Side-chain replacements in an antibody Fv directed at a bacterial sensory transduction regulator

The antibody Fv covered a largely helical surface, together with adjoining loop residues, on a sensory transduction regulator family protein from Actinomycetes. This surface combined a hydrophobic patch with acidic and basic side chains and exposed backbone groups. All structures and binding outcomes described here were computational predictions, and none was measured.

Target sequence: MRVEAFVCRKPDENHEGVYRFLLNRNRRLYGVAYTLDNVGDIYLVGRMSLASVDAEEIDRVLGQVLEAVDSDFNTLLELGFRSSIQKSGNGGCRAVNR

Starting Fv: VH: QVQLQQSGPELVRPGVSVKISCKGSGHTSTFKSIHWVRQSHVKSLEWIGVIWRNVDYKNYNQRFKGKATMTVDKSSSTAYLELARLTSEDSAIYYCSRLGAYPPGDSNYWGQGTTLTVSS VL: DIMLTQSPLSLPVSLGDQASISCRSSQGLLNSNGINLLEWYLQKPGQSPKLLIYKASNRASGVPDRFSGSGSGTDFILKISRVEAEDLGVYYCFQVLRYPYTFGGGTKLEIK

Modelled complex:
Amino acid sequence: MRVEAFVCRKPDENHEGVYRFLLNRNRRLYGVAYTLDNVGDIYLVGRMSLASVDAEEIDRVLGQVLEAVDSDFNTLLELGFRSSIQKSGNGGCRAVNR
Amino acid sequence: QVQLQQSGPELVRPGVSVKISCKGSGHTSTFKSIHWVRQSHVKSLEWIGVIWRNVDYKNYNQRFKGKATMTVDKSSSTAYLELARLTSEDSAIYYCSRLGAYPPGDSNYWGQGTTLTVSS
Amino acid sequence: DIMLTQSPLSLPVSLGDQASISCRSSQGLLNSNGINLLEWYLQKPGQSPKLLIYKASNRASGVPDRFSGSGSGTDFILKISRVEAEDLGVYYCFQVLRYPYTFGGGTKLEIK
């Protein structure tokens, strides 16, 4: 079973700074990791064994994803979306759904 | 109001280490990231790196890797720059700065600078 | 690393003159959205640098409209339409496209 959560669109600038941050964060995440899709959008992806997955494990993984995004949101904005932060809010980042 | 207060001037001998502090106060006491910049007569302004308070993340300019160590004390809202194995080439003014404060373009919170003199 | 080259290194002027300062980047400074991530700072004697211009052409809060920035890609200009005594000091361009952030070498604006 695979859990995927959209975090941000592709960064506007400072790509190396953003990707270095994501890789550093992955060292402290359990069962999920930041990844890029084919167009460079940022996701949190988790994998669970179908033989051992239950509702509590799914809720734990989703809770971890939401906490990671909430913790990292403003850092991602300053690193890769500095030019876009004005008045319209979150730039290219979104809250996790699922 | 002055938002970033740095430690005072340092006069040291070659080969020692020094630790410069940068404390946020008022609005900046909850800073998320602090940048370090040095100003020398030879190379003018150079970006040393950035350290984050709320996440465990640092990014060093490669030229200062091994020379500079950035740390943060969350409890006192203080950032530190440690410079090791000092030589006369390290003599400079060292600034901390809130580059990228919200909103972008309003970010002009620089410390007053810390003068480091490494005498022979 | 992105290198920024300023010219001239020193710019002597009379009060009331127009002044122009050039910054050339070794690489284009446009981000994915076509925004130039180039800033201008003024450092007055004995002071820390202060932001004047961001995104190549936007004045920071409190900066007089006699300051204007222009240019795109690799070539940028800061203009001061009528130099006043408070404008004297060293001007730096600065790129924030990507780490490591880099400064130009500076241009000293001084009285003839």

Antibody residues are marked HC (heavy chain) or LC (light chain), and unmarked residues belong to the target. Numbering is sequential along each chain and follows no antibody scheme.

In the starting model, CDR-H2 lay over Phe21, Thr75 and Leu79, while CDR-L1 and CDR-L3 held the loop from Asp12 to Asn14. Salt bridges joined HC Asp56 to Arg28, HC Arg98 to Glu78, and LC Glu39 to Arg82. Each variant was made from, and compared with, the best design so far, termed the parent sequence.

1. LC Ala60Phe enlarged a CDR-L2 residue that had no consistent contact with the target. The variant was a much poorer predicted binder and was discarded. The complex could no longer be modelled with confidence. No direct contact explained this, although the bulky ring may have disturbed the local structure of the light chain.

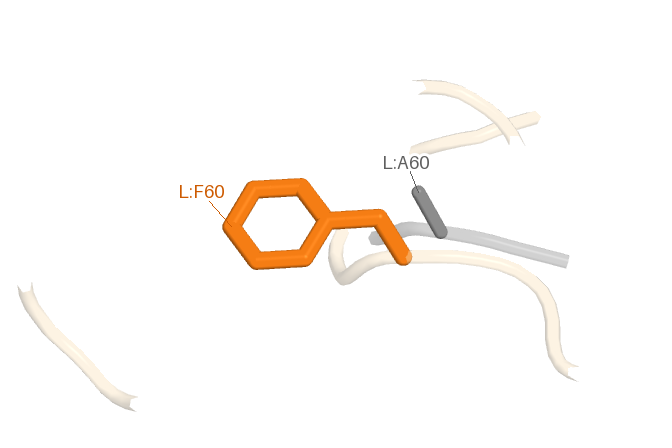
LC Ala60Phe is shown with the old side chain in gray and the new one in orange; target residues, blue in the close-ups, were too distant to be drawn here. Dashes in these pictures mark polar contacts in a single prediction; the discussion ignores those that don't recur across predictions.

2. HC Phe31Ser/Lys32Asn altered adjacent CDR-H1 residues, of which the phenylalanine had no stable target contact and the lysine only grazed Asn74. The result was a predicted gain, and the variant became the parent sequence. HC Ser31 hydrogen-bonded to Glu78, HC Asn32 made no lasting contact, and HC Tyr102 came to rest against Ser83. Offering a hydroxyl to the carboxylate in place of an unused aromatic ring plausibly helped, but the effects of the two replacements could not be separated.

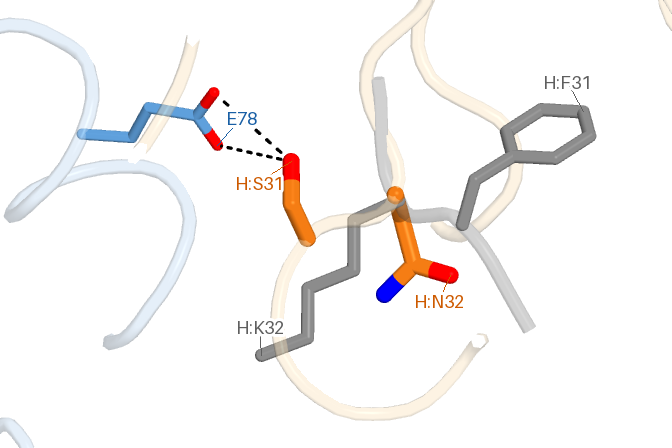
HC Phe31Ser/Lys32Asn is shown beside Glu78, with the earlier binder superimposed on the new pose.

3. LC Tyr99His replaced a CDR-L3 ring that lay against Asn14, Gly17 and Leu79, on a residue whose backbone hydrogen-bonded to Asn14. It was predicted to be strongly deleterious, and the tyrosine was kept. Histidine preserved the interactions with Asn14 but reached neither Gly17 nor Leu79, and HC Tyr57 lost contact with the same residues. The smaller, more polar ring probably covered this nonpolar surface less well.

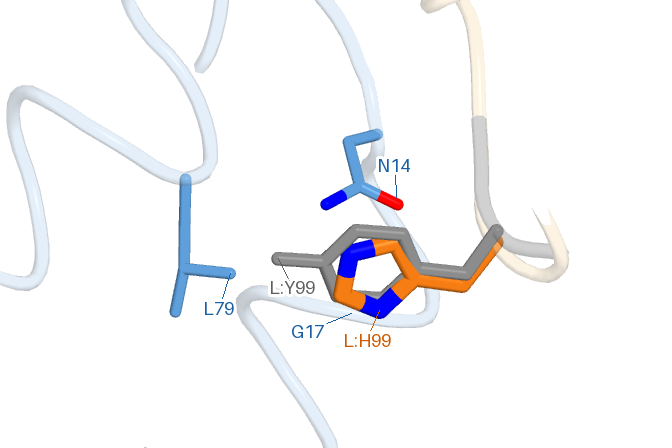
LC Tyr99His is shown with Asn14, Gly17 and Leu79.

4. HC Ser33His/LC Ser32Asn exchanged two serines. The first, in CDR-H1, hydrogen-bonded to Glu78, and the second, in CDR-L1, sat against Asp12 and bonded to its backbone. A large predicted loss followed, and neither replacement was retained. HC His33 still bonded to Glu78, while LC Asn32 stayed on Asp12, exchanging one bond there for bonds to His15 and the Pro11 backbone. HC Tyr102 left Ser83. These contacts did not readily account for the loss, though either site may have had too little room for a larger residue.

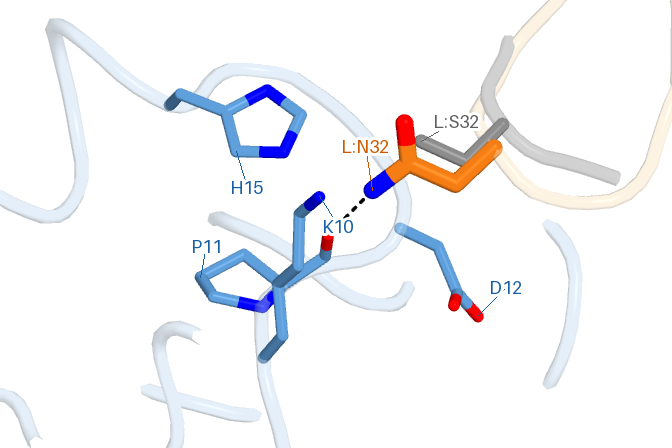
LC Ser32Asn is shown with Lys10, Pro11, Asp12 and His15.

5. HC Leu99Arg/Gly100Tyr changed two CDR-H3 residues whose backbones hydrogen-bonded to Arg82. This variant was a far poorer predicted binder and was set aside. No reliable binding mode emerged. A positive charge near Arg82, or a large ring in place of the flexible glycine, could have disrupted the loop's fit.

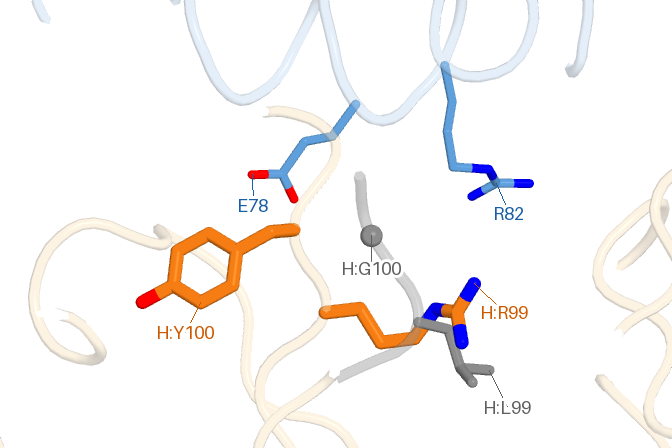
HC Leu99Arg/Gly100Tyr is shown with Glu78 and Arg82.

6. HC Trp52Phe reduced the size of the CDR-H2 aromatic residue that rested on Thr75, Glu78 and Leu79. The replacement was predicted to be beneficial and was carried forward. Phenylalanine touched the same residues, so no new contact explained the gain. The smaller ring may simply have fitted the helix surface more comfortably.

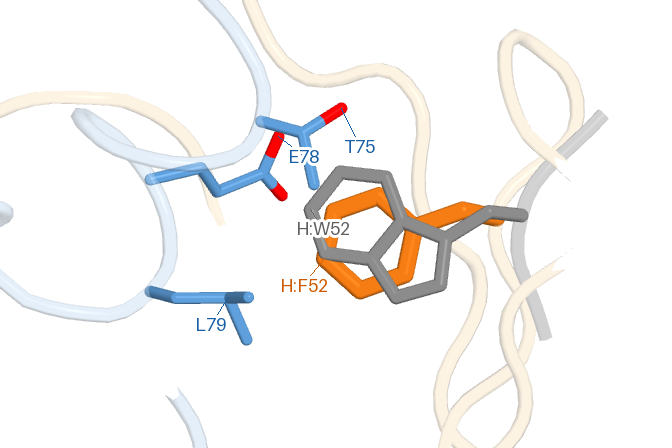
HC Trp52Phe is shown with Thr75, Glu78 and Leu79.

7. HC Asn32Asp introduced a negative charge at a CDR-H1 residue whose backbone, in the current parent model, hydrogen-bonded to Glu78. The variant was a better predicted binder and became the parent sequence. The aspartate had no persistent target contact, but HC His35 gained a hydrogen bond to Glu78. HC Tyr57 exchanged Gly17 and Arg20 for Asn24, and HC Tyr102 met Ile85 while losing a bond to Arg82. The benefit therefore appeared indirect, perhaps arising from a small adjustment of the heavy-chain loops.

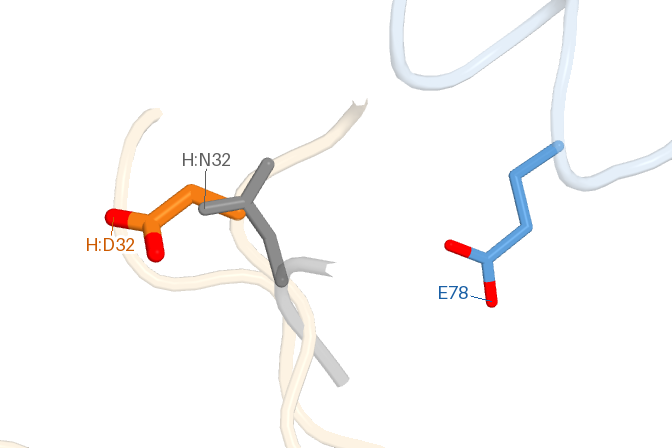
HC Asn32Asp is shown with Glu78.

8. HC Pro103Phe replaced a CDR-H3 proline that leaned against Lys87. The outcome was a predicted loss, so the proline stayed. Phenylalanine spread across Ile85, Gln86 and Lys87, but, among other shifts, HC Tyr102 left Ile85 and HC His35 lost its bond to Glu78. The wider contact may not have compensated for losing the proline's restraint on loop shape.

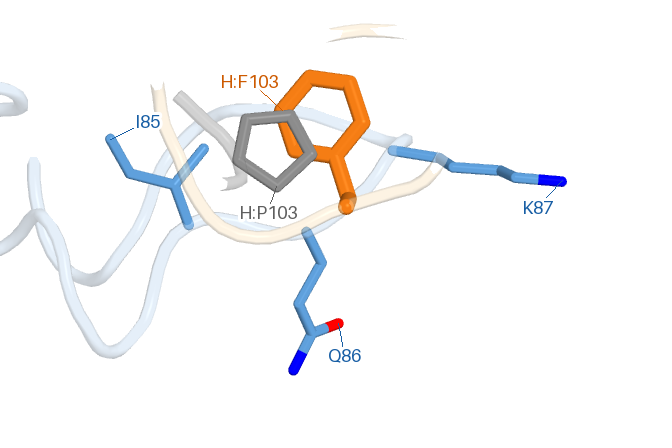
HC Pro103Phe is shown with Ile85, Gln86 and Lys87.

9. HC Ser29Phe placed a ring at a CDR-H1 position with no regular target contact. It was predicted to be deleterious and was not adopted. The phenylalanine found no stable partner either, and the contact changes that had accompanied HC Asn32Asp were reversed, including the bond from HC His35 to Glu78. This suggested an indirect effect through the conformation of CDR-H1.

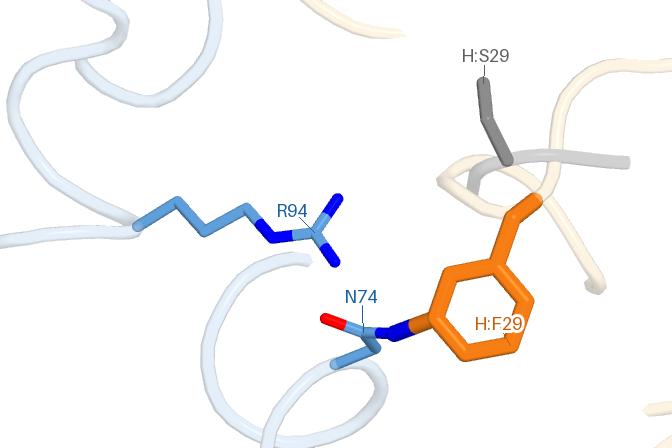
HC Ser29Phe is shown with Asn74 and Arg94.

10. HC Asn108Asp/LC Leu37Val changed a CDR-H3 asparagine in marginal contact with Arg82 and a CDR-L1 leucine lying against Glu13. The pair gave a large predicted loss and was dropped. HC Asp108 formed no steady salt bridge with Arg82, and LC Val37 only brushed Glu13 and Ser83. Contacts of HC Pro103 with Lys87 and LC Arg98 with Asn14 also disappeared. Looser packing by the shorter valine was one possible cause, and the added charge was another.

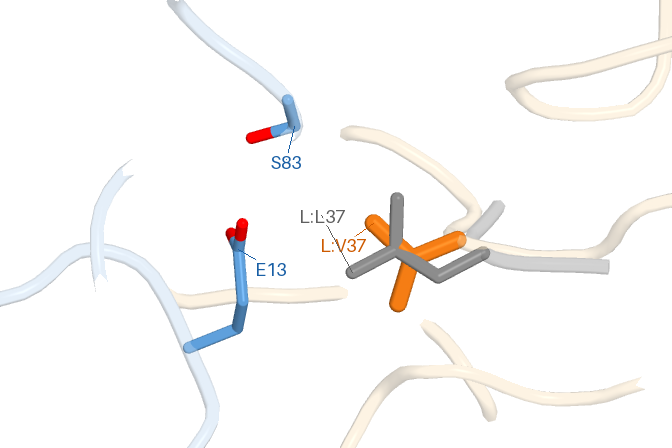
LC Leu37Val is shown with Glu13 and Ser83.

11. HC Tyr102Glu replaced the CDR-H3 tyrosine that hydrogen-bonded to Asn74 and nestled against Leu77, Glu78 and Ile85. The variant was a poorer predicted binder, leaving the parent sequence unchanged. Glutamate lost these contacts and only skimmed Gln86, while HC Gly100 released Arg82 and HC Pro103 left Lys87. A carboxylate was probably ill suited to a site formed by hydrophobic side chains and another acid.

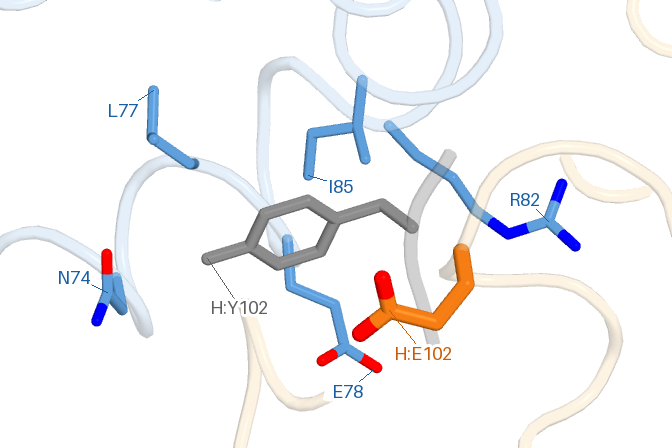
HC Tyr102Glu is shown with Asn74, Leu77, Glu78, Arg82 and Ile85.

12. HC Tyr57Arg/LC Leu37Tyr altered the CDR-H2 ring resting on Phe21 and Asn24 and the CDR-L1 leucine beside Glu13. The combination was predicted to be strongly deleterious and was rejected. The Fv could not be placed reliably on the target. Arginine may have been repelled near Arg20, or tyrosine may have crowded CDR-L1, but neither replacement was tested alone.

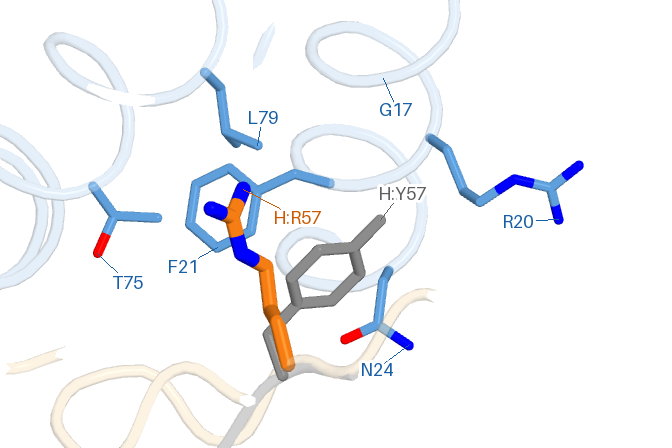
HC Tyr57Arg is shown with Gly17, Arg20, Phe21, Asn24, Thr75 and Leu79, with the variant superimposed on the parent pose.

13. LC Asn31Tyr replaced a CDR-L1 asparagine that hydrogen-bonded to both Glu13 and Ser83. The predicted loss was large, and the asparagine was retained. Modelling gave no dependable arrangement of the complex. The compact amide had linked two separate segments of the target, in a space that probably could not accept a tyrosine.

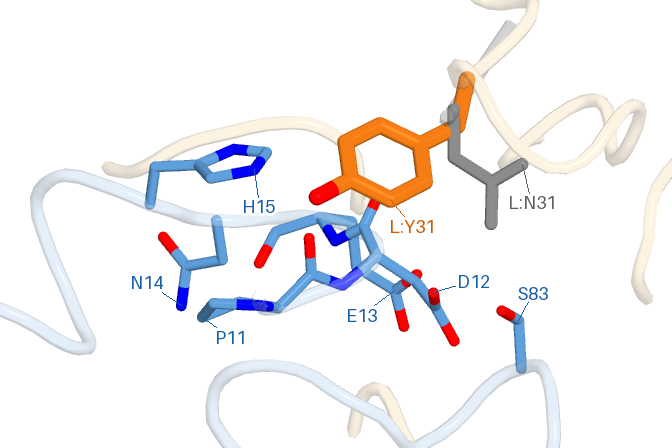
LC Asn31Tyr is shown with Pro11 through His15 and Ser83, with the variant superimposed on the parent pose.

14. HC Tyr102Leu put an aliphatic side chain in place of the CDR-H3 tyrosine that bonded to Asn74 and covered Leu77, Glu78 and Ile85. It was predicted to be roughly neutral, and the parent sequence was kept. Leucine lost the bonds to Asn74 but maintained the packing and also touched Arg82. Taken with the glutamate result, this suggested that hydrophobic bulk mattered more here than hydrogen bonding.

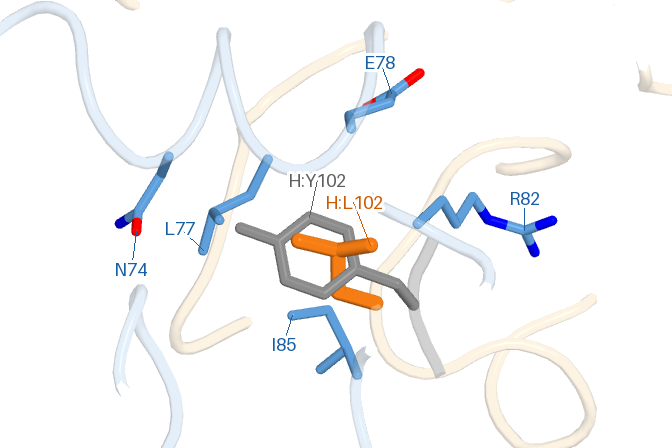
HC Tyr102Leu is shown with Asn74, Leu77, Glu78, Arg82 and Ile85.

15. HC Val55Lys replaced a CDR-H2 valine seated against Phe21 and Thr75. The variant was a much poorer predicted binder and was not kept. Lysine still touched Phe21, hydrogen-bonded to Ser71 and formed a salt bridge with Asp72, but it left Thr75. Elsewhere, HC His35, HC Gly100 and HC Pro103 lost Glu78, Arg82 and Lys87, respectively. The new polar bonds apparently did not offset these losses or the cost of placing a charge beside a hydrophobic patch.

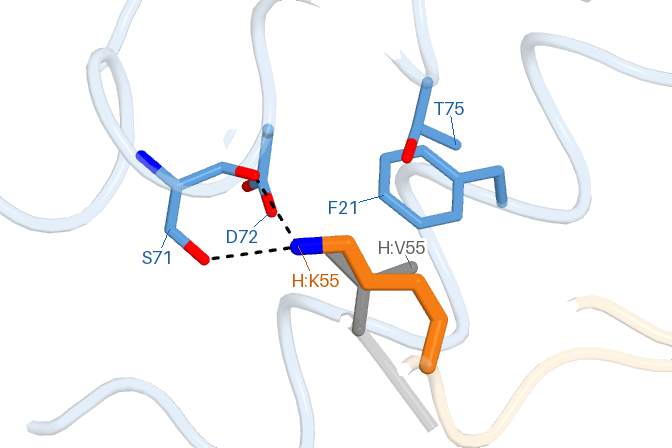
HC Val55Lys is shown with Phe21, Ser71, Asp72 and Thr75.

The best design overall was variant 7, which carried HC Phe31Ser/Lys32Asp/Trp52Phe and an unchanged light chain. It was a far better predicted binder than the starting Fv, and its interface was modelled with confidence.

Final Fv: VH: QVQLQQSGPELVRPGVSVKISCKGSGHTSTSDSIHWVRQSHVKSLEWIGVIFRNVDYKNYNQRFKGKATMTVDKSSSTAYLELARLTSEDSAIYYCSRLGAYPPGDSNYWGQGTTLTVSS VL: DIMLTQSPLSLPVSLGDQASISCRSSQGLLNSNGINLLEWYLQKPGQSPKLLIYKASNRASGVPDRFSGSGSGTDFILKISRVEAEDLGVYYCFQVLRYPYTFGGGTKLEIK

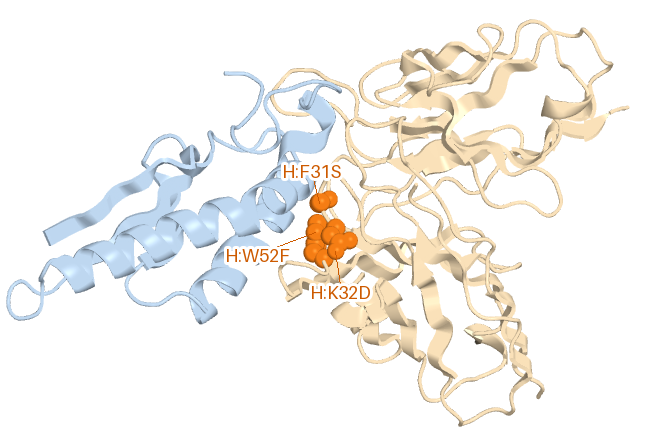
The final complex is shown with the target in pale blue, the Fv in pale orange and the side chains that differ from the start as orange spheres.

Overall, the predictions favored a binder that surrounded Glu78 with hydrogen-bond donors (HC Ser31, HC Ser33 and HC His35) and held Arg82 with the CDR-H3 backbone and LC Glu39. Aspartate was preferred at HC position 32, apparently for indirect reasons. The patch formed by Phe21, Thr75 and Leu79 was best matched by uncharged packing residues, namely HC Phe52, HC Val55, HC Tyr57 and LC Tyr99, and either tyrosine or leucine served at HC position 102. Compact polar residues, particularly LC Asn31, suited the loop from Asp12 to Asn14. The predictions disfavored charges against hydrophobic surfaces, bulky rings at small noncontacting positions, and added contacts that came at the expense of those around Glu78 and Arg82.